# Reading an Antibody Interface One Mutation at a Time

The target was a Halobacterial output domain-containing protein from Natrinema, possibly one domain of a longer chain. The binder was an antibody Fv, a VH paired with a VL. Structures and outcomes here were all computed; none was measured, so whether any design really binds is unknown.

Target sequence: MIVRQIEGSDSPSQTVLRAVATETNTPVLELEPLYDTIDPEALNTLVTGNGAVRVAFDYQDFTVTVDAERVVLE

Starting design, VH then VL: VH: EVQLVESGGGLVQPGGSLRLSCAASGFSLSLFAIHWVRQAPGKGLEWVAYIFGVISSTSYADSVKGRFTISADTSKNTAYLQMNSLRAEDTAVYYCARANVASITTSLGPVAGRFTYWGQGTLVTVSS VL: DIQMTQSPSSLSASVGDRVTITCRASQSIRNRLAWYQQKPGKAPKLLIYSARRLRSGVPSRFSGSRSGTDFTLTISSLQPEDFATYYCQQYNSAPATFGQGTKVEIK

The two are predicted to dock like this:
């Protein structure tokens, strides 16, 4: 289980991409496009727009969970 | 670990009914779409239905519309497939599977997804 | 619905052979294609997603490629455990649709 805090300068989707890139030792541009799994703008809007919203999906062989504060890779 | 366990299969006469269960563990059923995919003996894979409980979204293959109903009980982390008016061509192994996509976009409609996790399957035989 | 046409329906091969299975989509599906392996009495197992990306734990002898709407699964050197039925599946648009399968048998 990997936990990444969402920093104020990053969006939730950027945090997902960076976390996965780090864990797979793979440049972000070489990852599966996140859009093929989930719309990054929709993800960012849902997580930042409403409290207690949690979104989960499978991306790059991780189960990814995202809320307003963190990204969790399992 | 993510696990899906089907149950409820058996022998039933044409016109009969059966309810299948898909018990999920290792994840919340409420966060992922659960699909049923079936395979007739010696045949290929056919998608049957899905449920995504977050937005109460369901969809059915044309071959089962009006006869099958998919539902979920999030307190038991279990999805169900109620099969009515069963026909011989419904004879198959029924798998439940978790799609990779958390379908959270209501304006885009249902998303097919790919299936990383499958149950072991449960056999339904519709025969006189 | 998007039709997936898979060929051949079956093939016979020996251990060590290079095996190629082809799947064609009836319309553009971008890279939203998966390959599954299924052994008798078992559930399908995801091998490849996004046309060419290996699922973690899948041996490197498996590879996927795309040319337009044509997709290929290649096993570079067939092993005894690779005798199975293989399915392609598009996930570009609901409903999910599968190719009819390719049974790989020992010669």
């Amino acid at each position: 289980m990997i936990v990444r805090q969402i920093e104020g300068s990053d969006s939730p989707s950027q945090t997902v991409l960076r976390a996965v890139a780090t864990e797979t030792n793979t440049p972000v541009l070489e990852l599966e496009p996140l859009y093929d799994t989930i719309d990054p703008e929709a993800l960012n809007t849902l997580v930042t727009g409403n409290g207690a919203v949690r979104v989960a999906f499978d991306y790059q062989d991780f189960t990814v969970t995202v809320d307003a504060e963190r990204v969790v890779l399992e | 670990e993510v696990q899906l366990v089907e149950s409820g299969g058996g022998l039933v006469q044409p016109g009969g009914s059966l309810r299948l269960s898909c018990a999920a563990s290792g994840f919340s059923l409420s966060l992922f779409a659960i699909h049923w995919v079936r395979q007739a003996p010696g045949k290929g894979l056919e998608w049957v239905a899905y449920i995504f409980g977050v937005i109460s979204s369901t969809s059915y293959a044309d071959s089962v519309k009006g006869r099958f109903t998919i539902s979920a009980d999030t307190s038991k982390n279990t999805a169900y497939l109620q099969m009515n008016s069963l026909r011989a061509e419904d004879t198959a192994v029924y798998y439940c599977a978790r799609a990779n996509v958390a379908s959270i976009t209501t304006s885009l409609g249902p998303v097919a997804g790919r299936f990383t996790y499958w149950g072991q399957g449960t056999l339904v035989t519709v025969s006189s | 619905d998007i039709q997936m046409t898979q060929s051949p329906s079956s093939l016979s091969a020996s251990v060590g052979d290079r095996v190629t299975i082809t799947c064609r989509a009836s319309q553009s599906i971008r890279n939203r294609l998966a390959w599954y392996q299924q052994k008798p009495g078992k559930a399908p197992k995801l091998l490849i997603y996004s046309a060419r990306r290996l699922r973690s734990g899948v041996p490197s002898r498996f590879s996927g490629s795309r040319s337009g709407t044509d997709f290929t699964l290649t096993i570079s050197s067939l092993q005894p455990e690779d005798f199975a039925t293989y399915y392609c599946q598009q996930y570009n648009s609901a409903p999910a649709t599968f190719g009819q399968g390719t049974k790989v048998e020992i010669k």

The modelled binder covered a mixed surface. On the target's strands, Ala56 and Phe57 offered a greasy patch beside the acidic Asp58. Thr37 and Leu46 lay on helices, Ile38 in a loop. Around the edge sat more acids: Glu32, Asp36 and Asp61. VH covered the strands, mostly through CDR-H1 and CDR-H3, while VL faced the acidic rim with arginines and polar residues.

Each trial changed the best design so far, called the baseline. Binder residues carry a VH or VL label and are numbered sequentially along each chain.

## Trial 1: VL Y49G

VL Tyr49, a framework residue, packed against target Glu32. The mutation to glycine removed the whole side chain.

Re: Y49G on this binder, the prediction was that it bound the target just like the baseline, which was kept. Gly49 made no steady contact. The lost packing probably contributed little in this setting.

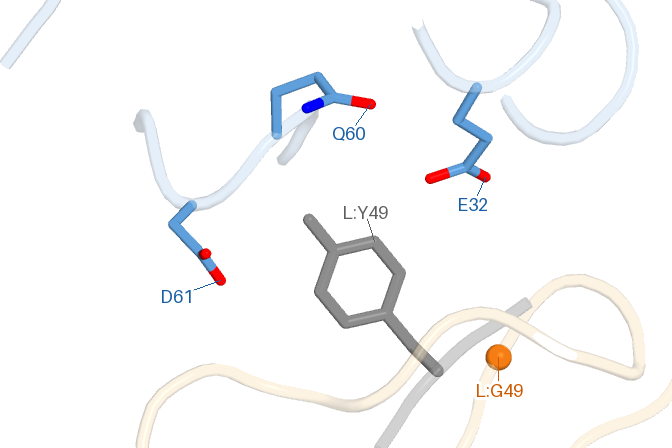
VL Y49G near target Glu32, Gln60 and Asp61, with the old side chain in gray, the new residue in orange and the target in blue. Only one of the repeated predictions is pictured each time, with dashes for its possible hydrogen bonds; the description keeps to bonds found in a majority of the models.

## Trial 2: VH A99L with VL R32Y

VH Ala99, in CDR-H3, only grazed target Asp58. VL Arg32, in CDR-L1, lay against Asp36. The mutations brought in a larger greasy side chain and a neutral aromatic one.

It seemed that the A99L and R32Y variant would bind the target less strongly than the baseline, by prediction, so the baseline stayed. The variant's pose was too uncertain to read contacts. Losing a positive charge beside Asp36 may have hurt, but the two mutations were not separated.

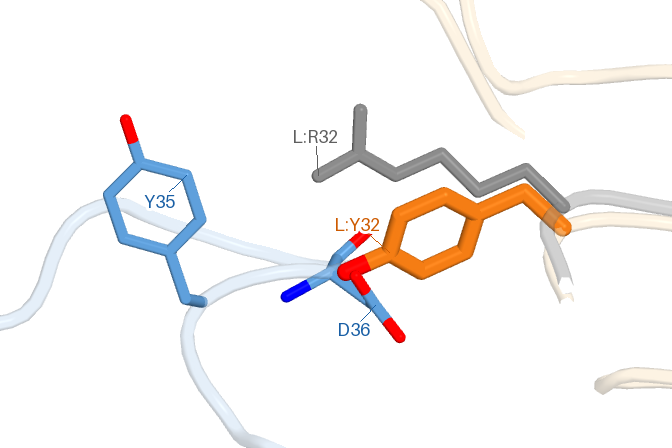
VL R32Y beside target Tyr35 and Asp36, with the variant laid onto the earlier design's pose.

## Trial 3: VH S28D

VH Ser28, in CDR-H1, had no steady contact with the target. The mutation replaced a small polar residue with an acid.

Upon S28D, the complex was predicted to form more readily, and this variant became the new baseline. Asp28 formed a salt bridge with target Arg54. Opposite charges meeting where there had been no contact is the likely reason.

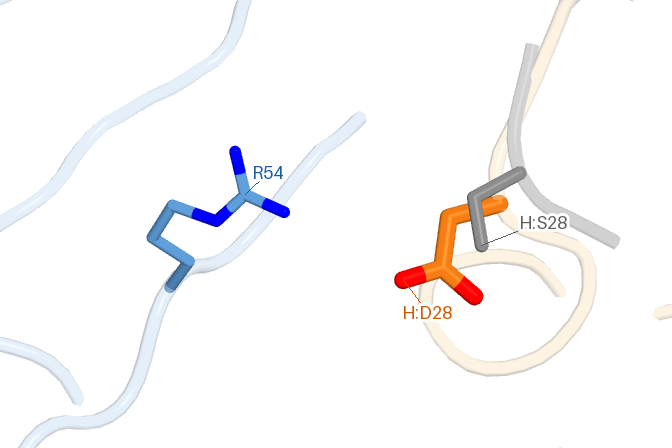
VH S28D and target Arg54.

## Trial 4: VH N100R with VL S50R

VH Asn100, in CDR-H3, packed on target Asp58 and shared a backbone-to-backbone hydrogen bond with it. VL Ser50, in CDR-L2, hydrogen-bonded to Glu32. Both became arginine.

The short version for N100R with S50R: likely much worse binding. The baseline was unchanged. No trustworthy pose emerged, so the contacts cannot explain the drop. Arginine's charge would seem to suit these acids, but its bulk may not have fitted at one or both positions.

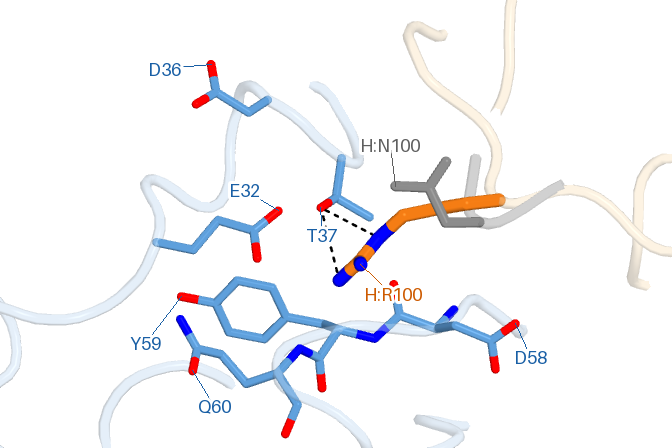
VH N100R near target Glu32, Asp36, Thr37, Asp58, Tyr59 and Gln60.

## Trial 5: VH L31I with VH T116S

VH Leu31, in CDR-H1, packed on target Arg54 and Ala56. VH Thr116, at the far end of CDR-H3, packed on Asp58 and hydrogen-bonded to it. Each mutation was conservative.

Re: L31I and T116S on this binder, the prediction was that the pair bound the target more loosely, and the baseline stayed. Ile31 kept both of its predecessor's contacts, whereas Ser116 only brushed Asp58. The lost hydrogen bond is a plausible cause, though the mutations were tested together.

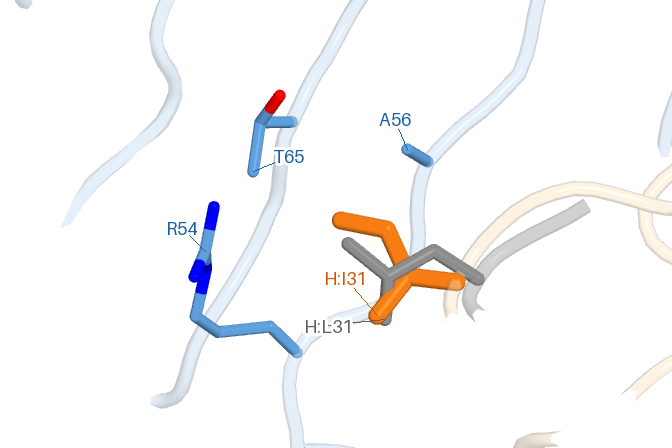
VH L31I near target Arg54, Ala56 and Thr65.

## Trial 6: VL Y49T

In the current baseline, VL Tyr49 packed on target Glu32 and Asp61 and hydrogen-bonded to Asp61. The mutation put a small polar threonine there.

It seemed that the Y49T variant would bind the target less strongly than the baseline, by prediction, and it was not carried forward. Thr49 kept only a marginal touch on Glu32. VL Arg32 gained a hydrogen bond to the backbone of Tyr35, while VL Arg53 lost one to the backbone of Glu30. Lost contact at position 49 is not a full explanation, since glycine had lost contact there without a predicted penalty.

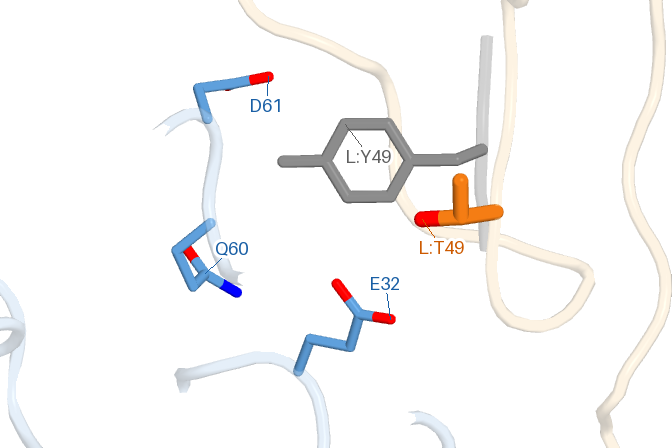
VL Y49T near target Glu32, Gln60 and Asp61.

## Trial 7: VH D28S, F32Y and T106D with VL N92G

VH Asp28 held its salt bridge with target Arg54, and VH Phe32, also in CDR-H1, packed on Ala56 and Phe57. VH Thr106 in CDR-H3 and VL Asn92 in CDR-L3 had no steady contact. All four changed at once.

Upon D28S, F32Y, T106D and N92G, the complex was predicted to form far less readily, leaving the baseline in place. The new contacts could not be read with confidence. D28S removed the charge that paired with Arg54, which may have contributed, but the drop cannot be assigned to any one mutation.

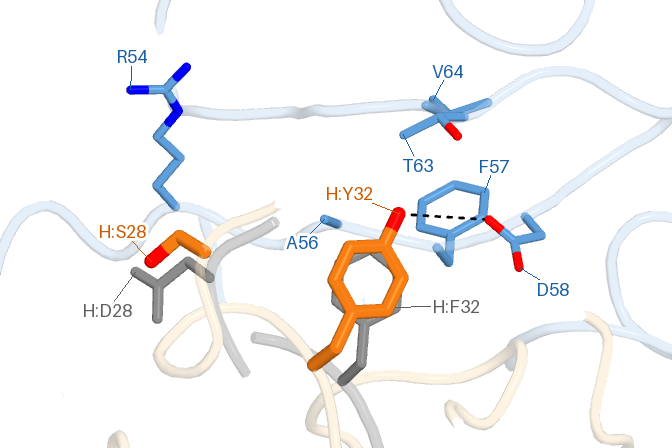
VH F32Y and D28S near target Arg54, Ala56, Phe57, Asp58, Thr63 and Val64.

## Trial 8: VH N100P with VL R32L

VH Asn100 still packed on target Asp58 and paired with it backbone to backbone. VL Arg32 packed on Asp36 and formed a salt bridge with it. The mutations introduced a proline and a greasy leucine.

The short version for N100P with R32L: likely much worse binding. The baseline held. The model gave no dependable pose. Leucine cannot form Arg32's salt bridge, and proline lacks the backbone NH of other residues, so either change could have done harm.

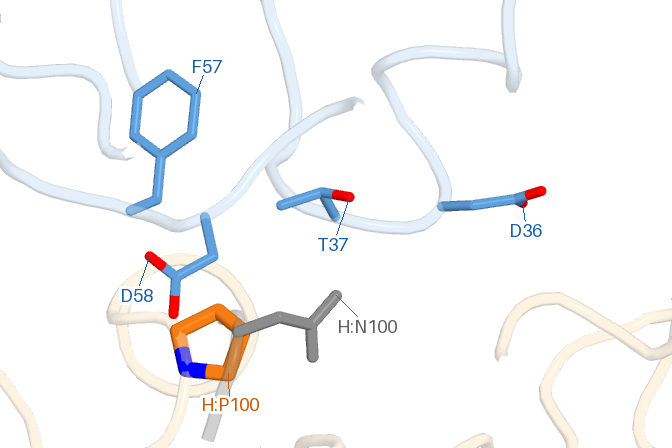
VH N100P near target Asp36, Thr37, Phe57 and Asp58.

## Trial 9: VH P110L

VH Pro110, in CDR-H3, had no steady contact with the target. Leucine offered a flexible, greasy side chain instead.

Re: P110L on this binder, the prediction was that it bound the target more loosely, so the baseline remained. Yet Leu110 packed on target Ile38, and VL Arg32 gained a hydrogen bond to the backbone of Tyr35. The contacts do not explain the result.

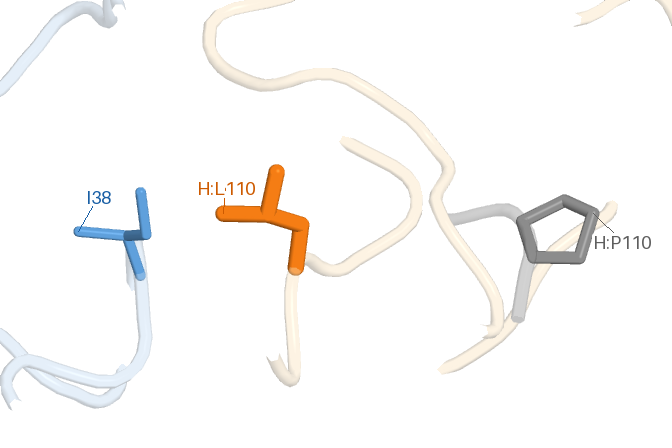
VH P110L and target Ile38, with the old binder laid onto the new pose.

## Trial 10: VH F32S, T106R and S107F with VL R55S

VH Phe32 packed on target Ala56 and Phe57. VH Thr106 and Ser107, in CDR-H3, had no steady contact, and VL Arg55, in CDR-L2, only skimmed Asp61.

It seemed that the F32S, T106R, S107F and R55S variant would bind the target much less strongly than the baseline, by prediction. The baseline was retained. The variant's contacts could not be resolved. Serine gives up the aromatic bulk that faced a greasy patch, a possible factor among four.

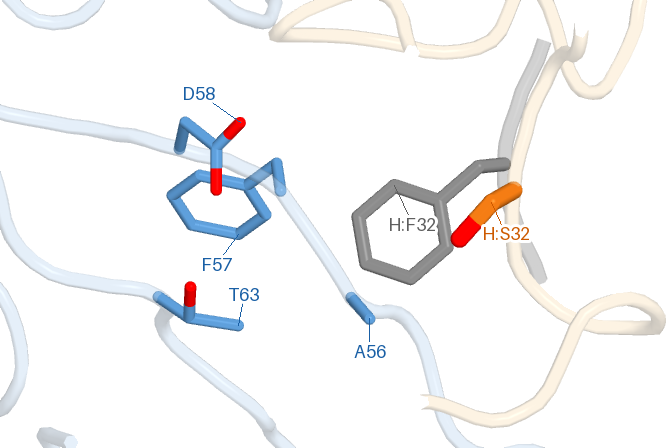
VH F32S near target Ala56, Phe57, Asp58 and Thr63.

## Trial 11: VH L31P, S56G, V101T and P110L

VH Leu31 packed on target Arg54 and Ala56, and VH Val101, in CDR-H3, on Thr37. VH Ser56, in CDR-H2, and VH Pro110 had no steady contact.

Upon L31P, S56G, V101T and P110L, the complex was predicted to form more readily, and all four mutations passed into the new baseline. Pro31 packed on Arg54, Val55 and Ala56 and gained a backbone-to-backbone hydrogen bond with Ala56. Thr101 kept its packing and added a hydrogen bond to the backbone of Thr37. Gly56 and Leu110 stayed without steady contact. Elsewhere, VH Ser30 bonded to Arg54, while VH Arg114 lost a salt bridge with Glu32. The new polar contacts may have helped, but the trial did not apportion credit.

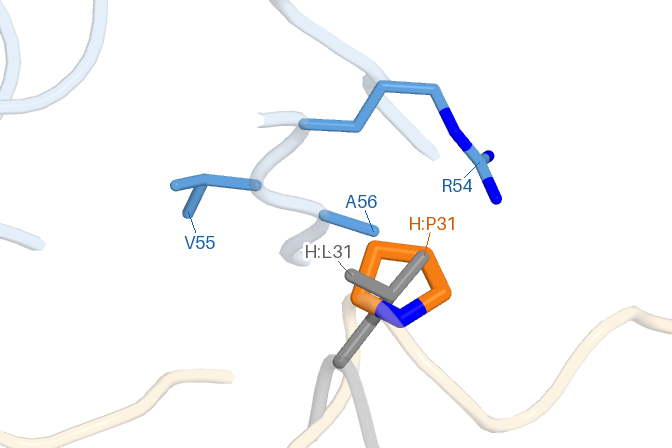
VH L31P near target Arg54, Val55 and Ala56.

## Trial 12: VH P31L

This mutation returned leucine to position 31 alone. VH Pro31 had packed on target Arg54, Val55 and Ala56, with its backbone bonded to that of Ala56.

The short version for P31L: likely worse binding. Pro31 stayed in the baseline. Leu31 still packed on Arg54 and Ala56, but the backbone bond and the Val55 contact were gone, as was VH Ser30's hydrogen bond to Arg54. Those losses probably outweighed new packing by VH Phe32, VH Thr106 and VL Arg32.

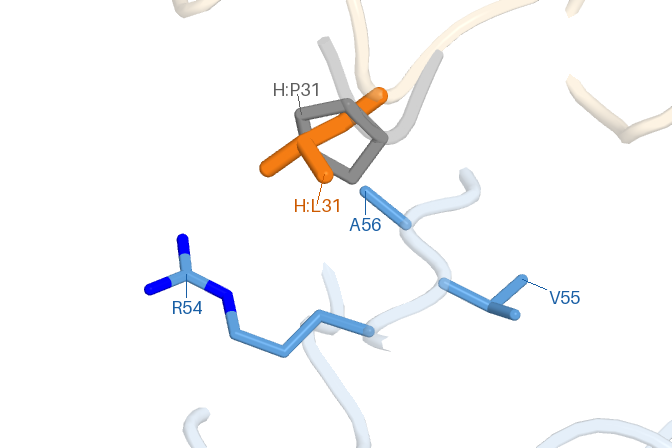
VH P31L near target Arg54, Val55 and Ala56.

## Trial 13: VH F32H

VH Phe32 now packed on target Ala56 and Thr63. Histidine kept an aromatic ring but made it smaller and more polar.

Re: F32H on this binder, the prediction was that it bound the target just like the baseline, which was kept. His32 held Ala56 and lost Thr63. New contacts elsewhere, including a salt bridge from VL Arg53 to Glu32, may have offset that loss.

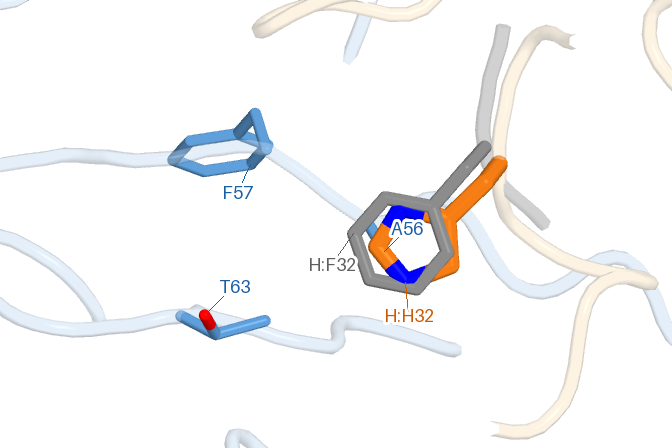
VH F32H near target Ala56, Phe57 and Thr63.

## Trial 14: VH N100M and T116L with VL R53H and L54V

VH Asn100 shared its backbone bond with target Asp58, and VH Thr116 hydrogen-bonded to the same residue. In CDR-L2, VL Arg53 packed on Glu32 and VL Leu54 just reached Asp61.

It seemed that the N100M, T116L, R53H and L54V variant would bind the target much less strongly than the baseline, by prediction. The baseline stood. Met100 and Leu116 packed on Asp58 but made no hydrogen bonds to it. Greasy side chains are poor partners for an acid, a likely part of the drop, although four mutations were mixed.

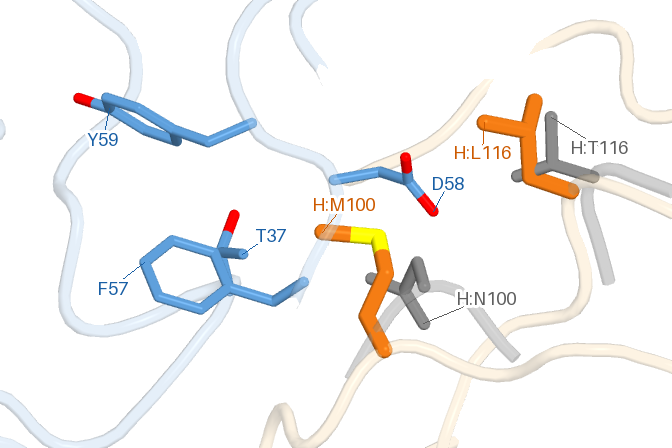
VH N100M and T116L near target Thr37, Phe57, Asp58 and Tyr59.

## Trial 15: VH R114N

VH Arg114, in CDR-H3, made only a faint contact with target Asp58. Asparagine is shorter and carries no charge.

Upon R114N, the complex was predicted to form far less readily, so Arg114 stayed in the baseline. Asn114 had no steady contact. Nearby, VH Arg98 lost its hydrogen bond to Thr63, and VH Asn100 exchanged its backbone-to-backbone bond with Asp58 for a side-chain bond to that residue's backbone. Losing a positive charge near an acid may have mattered more than the faint contact suggested.

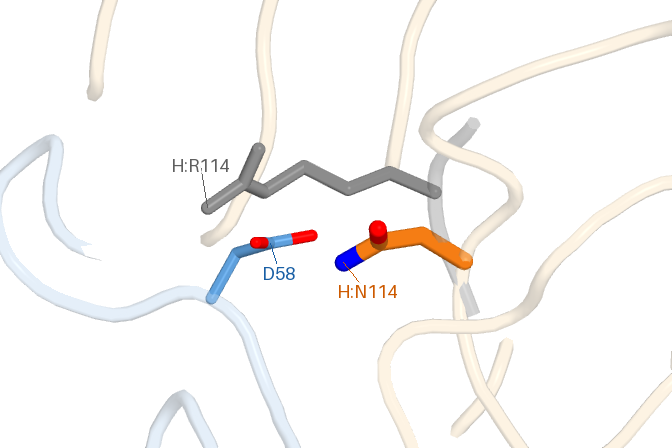
VH R114N and target Asp58.

## Trial 16: VH I55L with VL Y49H

VH Ile55, in CDR-H2, packed on target Leu46. VL Tyr49 hydrogen-bonded to Asp61. The mutations reshaped one greasy side chain and swapped tyrosine for histidine.

The short version for I55L with Y49H: likely better binding. Both mutations entered the new baseline. Leu55 still packed on Leu46, and His49 merely brushed Glu32. VL Arg53 gained a salt bridge with Glu32, which may have helped, but neither mutation can claim the gain.

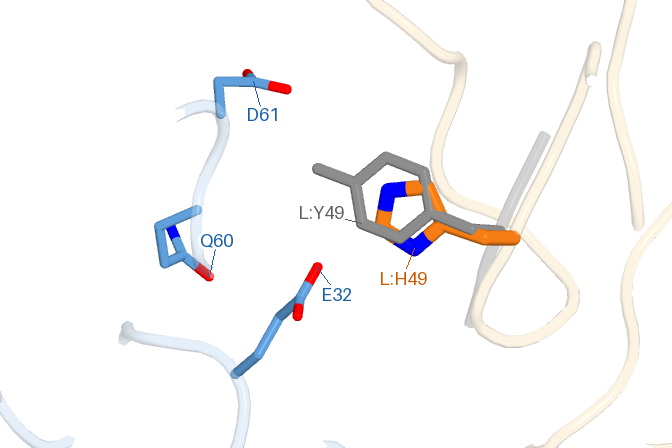
VL Y49H near target Glu32, Gln60 and Asp61.

## Trial 17: VH L55F with VL R32N

VH Leu55 packed on target Leu46. VL Arg32 formed a salt bridge with Asp36 and a hydrogen bond to the backbone of Tyr35.

Re: L55F and R32N on this binder, the prediction was that the pair bound the target more loosely, and the baseline was unchanged. Phe55 kept Leu46 and added Val53, but Asn32 barely met Asp36. The lost charge pair is the likelier cause, though the mutations were not separated.

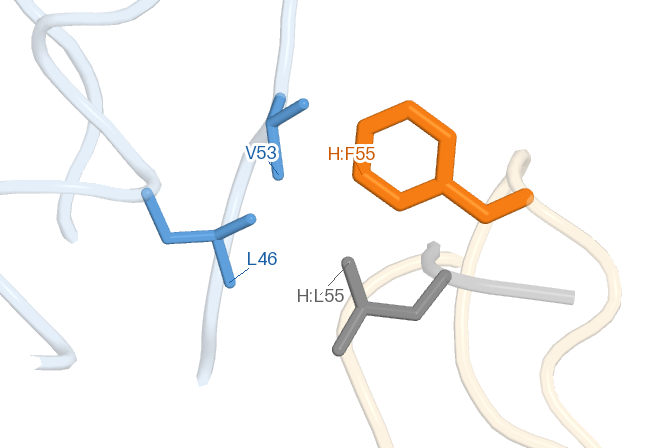
VH L55F near target Leu46 and Val53.

## The final design

The baseline set in trial 16 was the overall best, predicted to bind far better than the start. It carried VH S28D, L31P, I55L, S56G, V101T and P110L, plus VL Y49H. Its modelled interface was only moderately confident.

Final design, VH then VL: VH: EVQLVESGGGLVQPGGSLRLSCAASGFDLSPFAIHWVRQAPGKGLEWVAYIFGVLGSTSYADSVKGRFTISADTSKNTAYLQMNSLRAEDTAVYYCARANTASITTSLGLVAGRFTYWGQGTLVTVSS VL: DIQMTQSPSSLSASVGDRVTITCRASQSIRNRLAWYQQKPGKAPKLLIHSARRLRSGVPSRFSGSRSGTDFTLTISSLQPEDFATYYCQQYNSAPATFGQGTKVEIK

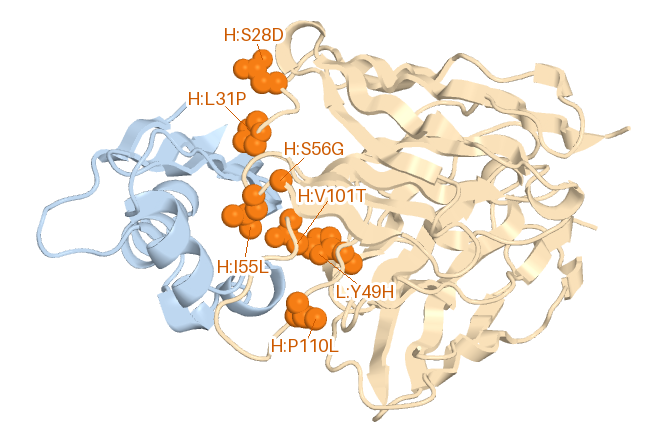
The whole final complex, with the target in pale blue, the binder in pale orange and the side chains that differ from the start as orange spheres.

## What this target wants from a binder

The predictions favored matching charge to charge. Target Arg54 wanted an acid, supplied by VH Asp28, the clearest single gain. The acids wanted arginine: VH Arg98 paired with Asp58, VL Arg30 and Arg32 with Asp36, and VL Arg53 with Glu32. VH Arg114 was worth keeping despite its faint contact. Every replacement of VL Arg32 was predicted to be worse, but always alongside another mutation.

Beside Arg54, the predictions favored proline at VH 31 over leucine in the later baseline. VH 32 faced a greasy patch and accepted phenylalanine or histidine; tyrosine and serine were tried only in mixed sets. Around Leu46, greasy side chains fitted, with VH Leu55 and Ile104 packing there.

VH Asn100 was best left alone, since arginine, proline and methionine all came with large predicted losses, though never in isolation. VH Thr116 also looked worth keeping, with the same caution. VL 49 was harder to read: glycine was neutral, threonine worse, and histidine part of a better pair. VH P110L was predicted to be worse alone yet sat within a better set, a reminder that a mutation's value depends on its surroundings.